Antibody Fv variants against a PepSY domain-containing protein

A strand glutamate that offers the antibody both its backbone and its charged side chain is the most distinctive residue of this site on a PepSY domain-containing protein from Thermotogota. All structures and outcomes here are computed predictions, untested by experiment.

Target: MLLLLALMSTYSLSLVREASIVLHLRLENTLKYITVESALKVLAFSRDHQKPVELELNGYLLKTYKDGNKWYIKIEKDGIREIYSE

Starting Fv: VH: EVQLLESGGGLVQPGGSLRLSCAASGFPFSLSYMSWVRQAPGKGLEWVSSISAIEGRTYYADSVKGRFTISRDNSKNTLYLQMNSLRAEDTAVYYCARLRGLGIFGDDLEAVWGQGTTVTVSS VL: QAVLTQPASLSASPGASASLTCTLRSGNDIGEDSVYWYQQKPGSPPQYLLRYQSDEYKQQGSGVPSRFSGSKDASANAGILLISGLQSEDEADYYCMIDLSHRAVFGGGTKLTVL

This is the structural model for those sequences.
Amino acid sequence: MLLLLALMSTYSLSLVREASIVLHLRLENTLKYITVESALKVLAFSRDHQKPVELELNGYLLKTYKDGNKWYIKIEKDGIREIYSE
Amino acid sequence: EVQLLESGGGLVQPGGSLRLSCAASGFPFSLSYMSWVRQAPGKGLEWVSSISAIEGRTYYADSVKGRFTISRDNSKNTLYLQMNSLRAEDTAVYYCARLRGLGIFGDDLEAVWGQGTTVTVSS
Amino acid sequence: QAVLTQPASLSASPGASASLTCTLRSGNDIGEDSVYWYQQKPGSPPQYLLRYQSDEYKQQGSGVPSRFSGSKDASANAGILLISGLQSEDEADYYCMIDLSHRAVFGGGTKLTVL
């Protein structure tokens, strides 16, 4: 009786942990996708107004800058750095 | 006028705890990215922690992660740093700072530093 | 692991110019980031001087004389603080900073002596 209840409790806790990890990974991927879509809009704003912008979105730091005649946006978060243009 | 006023420093034994406060005025604190920076005697500036405005995300230097907790109370325009498990190496003047502006409306904000509060960790 | 390197000290005469460098370790490009500069006098907190991203995106701190200016040397991957027409009150410690992935990275500081 007690051993079965202990095993069921351990199993339930393991399932909650695994579900939490999967949910976190799916949330992170969705947040990155939304962040990239938003970053392209921020880039367009900077280009149209000729004004650099820095802001945080979903844990990413978004920075626009001009190099030559083109505008760029960098998004960065702990060891990840991606640059987009146009 | 923009002001940052720190308090809560003092003498504490190793392993002890302290809570620093920073009263902010003269700017939209709730929309500002806020930081703690420390300076050990005779040493340079060392970033300790930051907290974002709207999302409330927290970031820590590796030397303090797991021991220090940054927080804010936007209703009181106050930034906090809870320091636990203090070590001799944490001895420094602690500055509250708005190191840069963020966002479309914050890009032109100047960096601002407080006066600092001294923390001494000694037996 | 990003590091900003500044020379520990620099001396210059009154009326001359001082060029303070702030070199970013390889693997990051200084051209992508704003470089912030702070002045600190003994016994006082740091004071904001200026921010430089590009000639089109820069900011002078309120009350900071125009003889303080920022630039970058792309070949050296470095930010530069230029102080022209040096005055005795410019004797201070100078720190550079960049924000990389929400981590503020400070240089070690340069002590400027005006002889």

Numbering runs sequentially along each chain. Antibody residues are labelled heavy or light, and all others belong to the target. Each design is compared with the template, the best design so far.

Per the model, light Asp99Gly moves binding downward. The CDR-L3 aspartate makes a backbone hydrogen bond to Lys63, whereas the glycine design cannot be placed reliably on the target. Glycine may leave the loop too flexible.

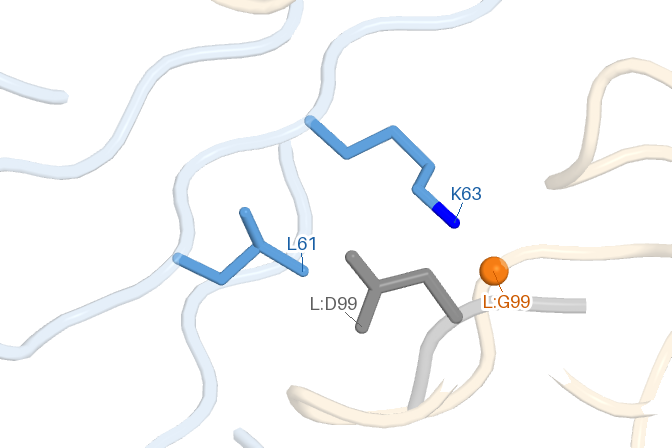
Light Asp99Gly, with the old side chain gray, the new residue orange, and target Leu61 and Lys63 blue. Only one of the repeated predictions is pictured each time, with dashes for its possible hydrogen bonds; a bond that most other predictions lack is treated as absent in the text.

Light Ser34Asp reads as a gain for predicted binding and becomes the template. The CDR-L1 serine only grazes Glu54, while aspartate rests against Lys63 in a salt bridge, the likely source of the gain. Light Glu32 and light Asp33 also add contacts with Arg81, although some heavy-chain contacts lapse, including the hydrogen bond from heavy Tyr59 to Glu56.

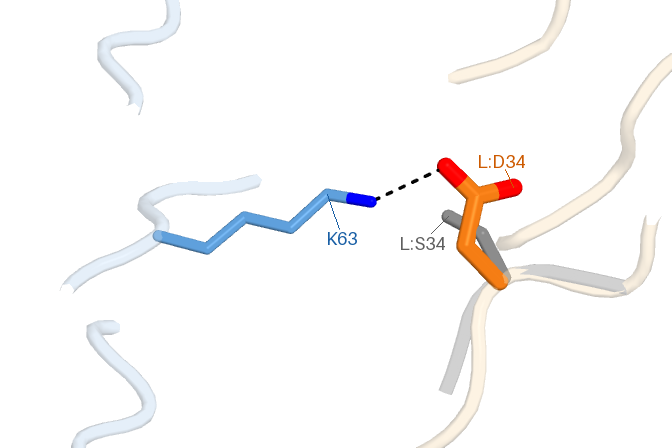
Light Ser34Asp beside Lys63, with the old binder laid onto the new pose.

Next is light Asp34Gln, which is predicted to bind more weakly than the template. Neutral glutamine cannot keep the salt bridge to Lys63, and no dependable pose emerges. With both serine and glutamine behind aspartate, charge seems to matter here.

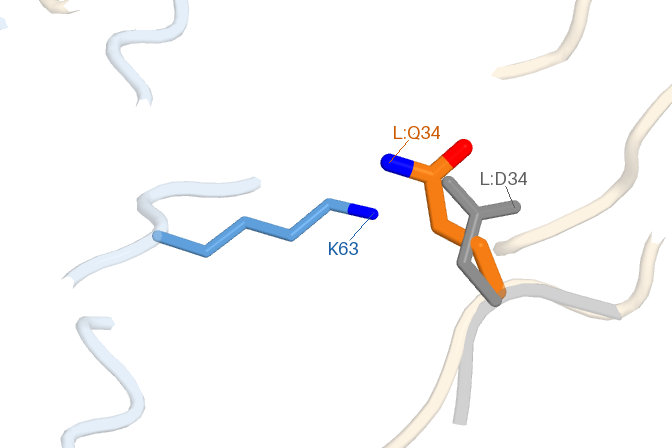
Light Asp34Gln beside Lys63, with the variant laid onto the earlier pose.

The modelled complex with light Asp33Trp is far less tight than the template's. This CDR-L1 aspartate pairs with Arg81, and with tryptophan the binding geometry becomes uncertain. A bulky neutral ring probably suits this basic patch poorly.

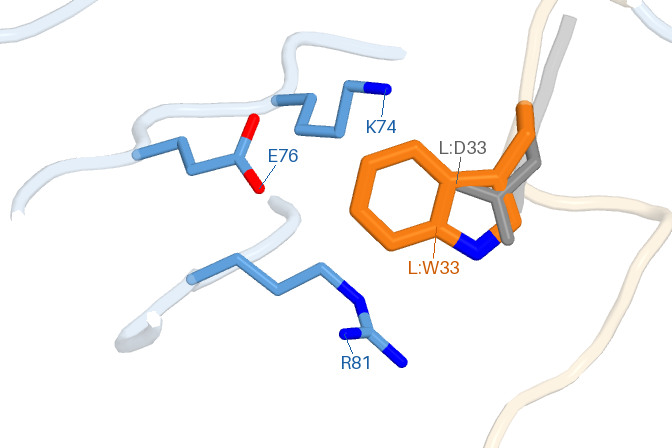
Light Asp33Trp with Lys74, Glu76 and Arg81.

The light Asp29Gly/Tyr36Arg/Tyr57Asp design is expected to show stronger binding, and all three changes enter the template. In CDR-L2, light Tyr57 lies against Pro52, Lys63 and Tyr65, while its replacement hydrogen-bonds to the Lys66 backbone. In CDR-L1, light Gly29 gives up a faint contact with Arg81, and light Arg36 puts a like charge near Lys63, which the tyrosine only brushes. Heavy Tyr59 regains its bond to Glu56. The hydrogen bonds may outweigh the repulsion, but no single change can take the credit.

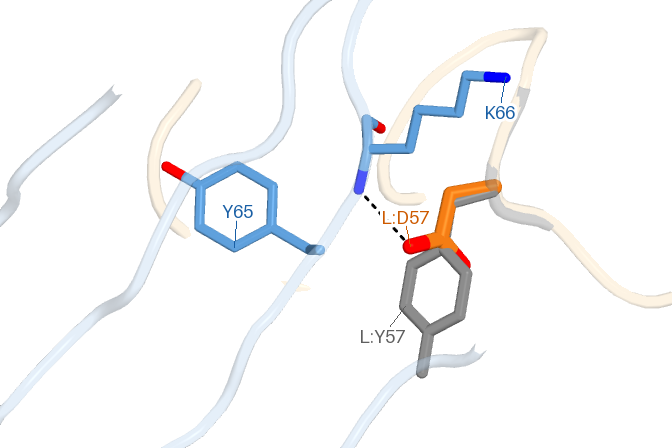
Light Tyr57Asp with Tyr65 and Lys66, the old binder laid onto the new pose.

With light Gly29Asp, the modelled antibody holds the target about as firmly, and the template keeps glycine. Glycine has no stable contact, and the restored aspartate hardly reaches Arg81. The preceding gain therefore probably comes from one or both of the other two changes.

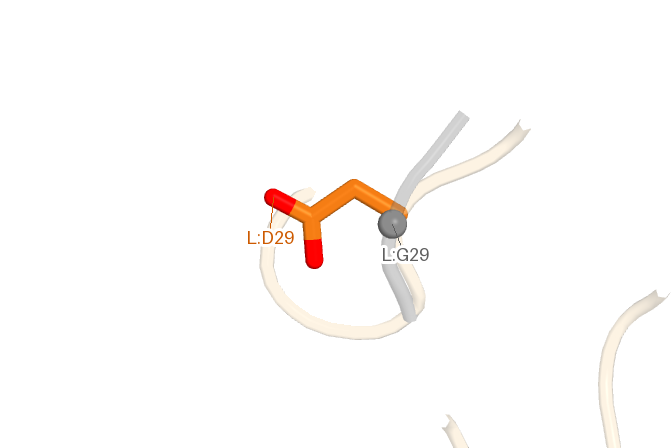
Light Gly29Asp, with no target residue near enough to draw.

Predicted binding falls after heavy Arg100Tyr. The CDR-H3 arginine forms a salt bridge with Glu54 and leans on Leu61, while tyrosine just skims Glu54. Salt bridges appear elsewhere, from heavy Arg57 to Glu56 and light Asp33 to Lys74, but apparently do not compensate.

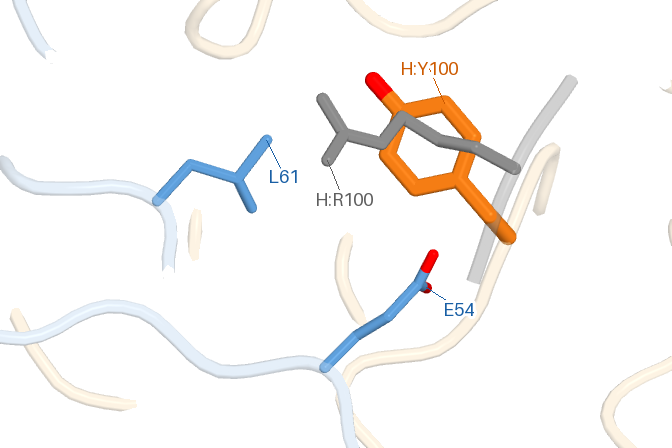
Heavy Arg100Tyr with Glu54 and Leu61.

Heavy Glu55Thr counts as a loss for computed binding. Although the CDR-H2 glutamate sits near the like charge of Glu56, it fits against that residue and Leu57 and hydrogen-bonds to the backbone of Asn58 and Gly59. Threonine bonds only to Glu56. Reaching the target loop seems to be worth more than relieving the repulsion.

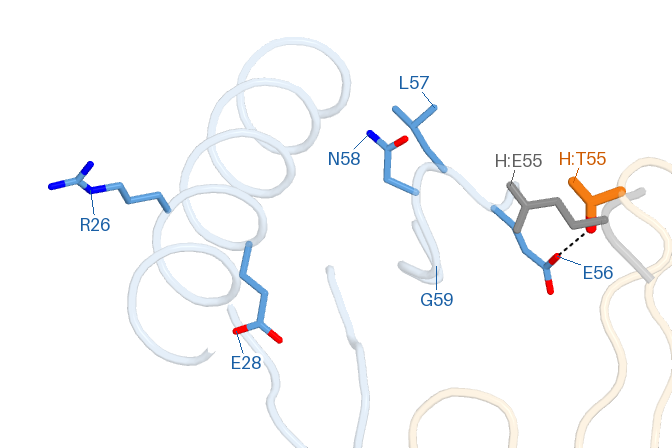
Heavy Glu55Thr with nearby residues including Glu56, Leu57, Asn58 and Gly59.

Next is heavy Gly106Ile, which is predicted to bind far more strongly and becomes the template. The CDR-H3 glycine scarcely meets Pro52. Isoleucine makes a main-chain hydrogen bond with it and lies along Pro52, Val53 and Glu54. Heavy Leu102 also picks up Leu55, heavy Phe105 reaches His49, and light Asp57 meets Pro52. Beta-branched residues favor an extended backbone, so isoleucine may settle the loop against the target strand while adding nonpolar surface.

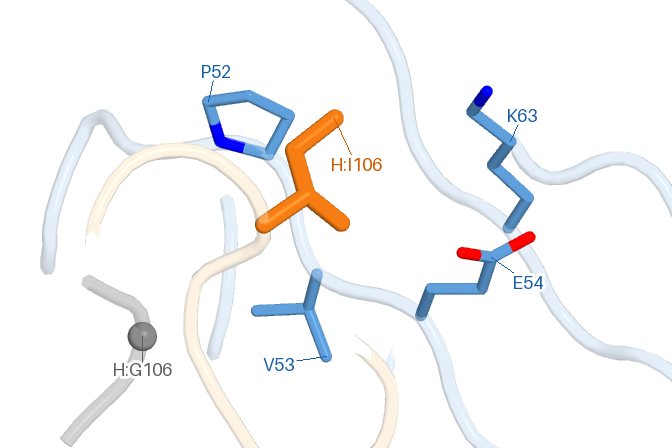
Heavy Gly106Ile with Pro52, Val53, Glu54 and Lys63, the old binder laid onto the new pose.

The complex with heavy Arg100Val is modelled as less tight than the template's. Valine retains only a marginal contact with Glu54, without the salt bridge or the Leu61 packing. An aromatic and a small branched residue both fall short here, suggesting a need for arginine's reach and charge.

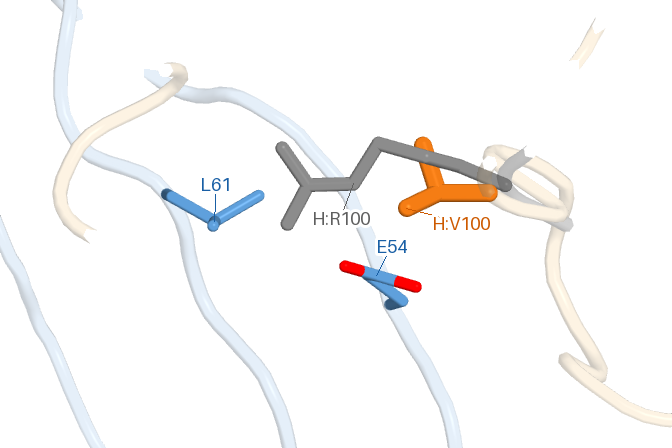
Heavy Arg100Val with Glu54 and Leu61.

The heavy Ser52Arg design is expected to show much weaker binding. The CDR-H2 serine hydrogen-bonds to Glu56, and arginine replaces that bond with packing and a salt bridge. However, heavy Glu55 loses the Asn58 backbone, heavy Arg57 loses Gly59, and heavy Arg100 loses Leu61. The large side chain probably displaces its neighbors, at a cost the new charge pair cannot repay.

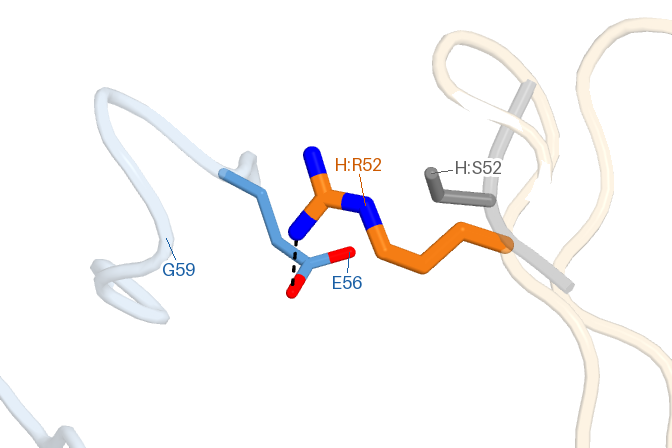
Heavy Ser52Arg with Glu56 and Gly59.

With heavy Phe105His, the antibody is predicted to hold the target less firmly. The CDR-H3 phenylalanine nestles among Lys51, Val53 and the helix residues Phe45 and His49. Histidine keeps only Lys51, and heavy Ile106 loses its main-chain bond to Pro52. This partly nonpolar patch appears to prefer the more hydrophobic ring.

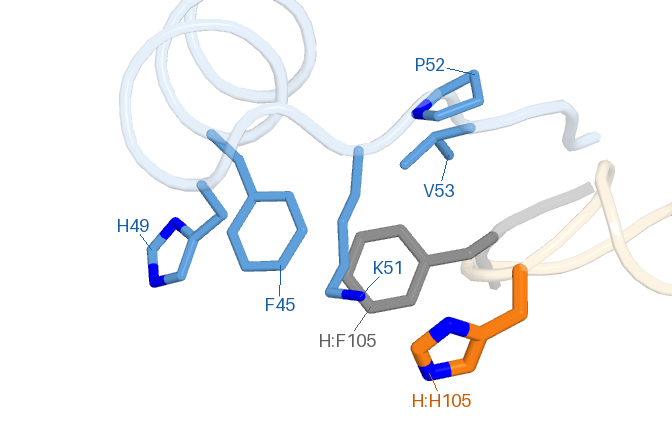
Heavy Phe105His with Phe45, His49, Lys51, Pro52 and Val53.

Per the model, binding declines after heavy Gly103Trp. Both residues make the same main-chain hydrogen bond from CDR-H3 to Glu54, and heavy Arg100 even adds packing against that glutamate. The contacts do not explain this result.

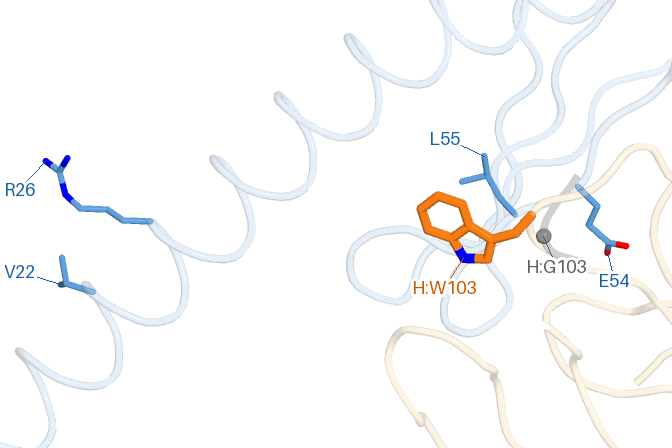
Heavy Gly103Trp with Val22, Arg26, Glu54 and Leu55.

Light Glu32Leu amounts to a large loss for predicted binding. Leucine preserves this CDR-L1 position's backbone hydrogen bond to Lys74 and its packing against Arg81 and Ile83. Only the salt bridge with Arg81 disappears, which points to charge as the important feature.

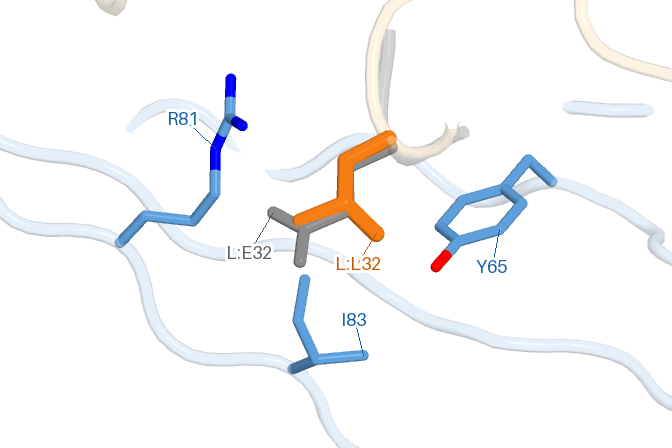
Light Glu32Leu with Tyr65, Arg81 and Ile83.

Next is heavy Leu31Tyr/Tyr59His/Ile106Phe, which is predicted to bind more weakly than the template. In CDR-H1, heavy Tyr31 reaches Met1, where leucine has no lasting contact. In CDR-H2, heavy His59 lacks the tyrosine's hydrogen bond to Glu56. Heavy Phe106 merely brushes Pro52, without isoleucine's backbone bond and packing, and heavy Phe105 leaves Phe45, His49 and Lys51. A disturbed CDR-H3 is a plausible cause, but the three changes are not tested separately.

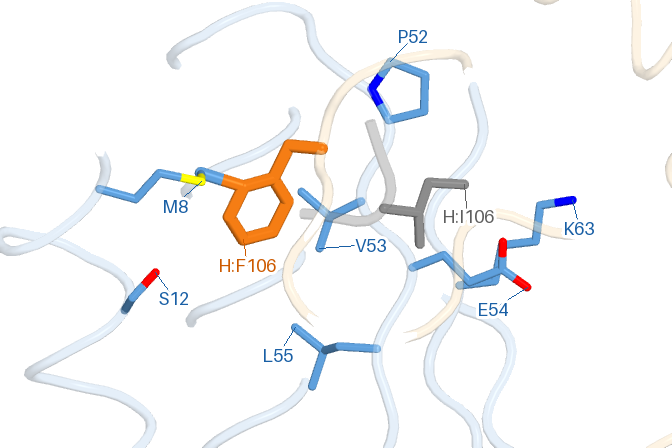
Heavy Ile106Phe with nearby residues including Pro52, Val53, Glu54 and Leu55.

The best design overall carries heavy Gly106Ile and light Asp29Gly/Ser34Asp/Tyr36Arg/Tyr57Asp. It is predicted to bind far better than the start, and its interface is modelled with confidence.

Final Fv: VH: EVQLLESGGGLVQPGGSLRLSCAASGFPFSLSYMSWVRQAPGKGLEWVSSISAIEGRTYYADSVKGRFTISRDNSKNTLYLQMNSLRAEDTAVYYCARLRGLGIFIDDLEAVWGQGTTVTVSS VL: QAVLTQPASLSASPGASASLTCTLRSGNGIGEDDVRWYQQKPGSPPQYLLRYQSDEDKQQGSGVPSRFSGSKDASANAGILLISGLQSEDEADYYCMIDLSHRAVFGGGTKLTVL

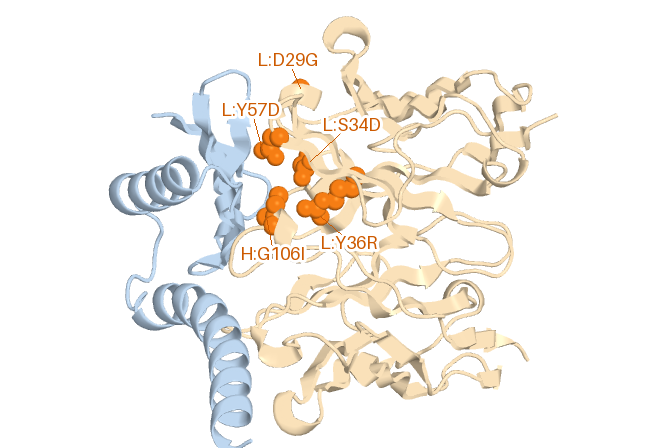
The final complex, with the target pale blue, the antibody pale orange and side chains that differ from the start as orange spheres.

The predictions favor a CDR-H3 that follows the target from Pro52 to Leu55, with backbone bonds from heavy Gly103 and the branched, hydrophobic heavy Ile106. They also favor a nonpolar ring at heavy 105, facing Phe45 and His49, and a long positive side chain at heavy 100 for Glu54. In CDR-L1, acids at light 32, 33 and 34 suit Arg81 and Lys63, while light Arg36 and light Asp57 are supported only as a pair. CDR-H2 fares best with a small hydrogen-bonding residue at heavy 52 and a glutamate at heavy 55 that reaches the Asn58 backbone. The predictions argue against neutralizing the charge pairs, putting glycine at light 99, or adding bulk at heavy 52 or 103, even where it brings a new contact.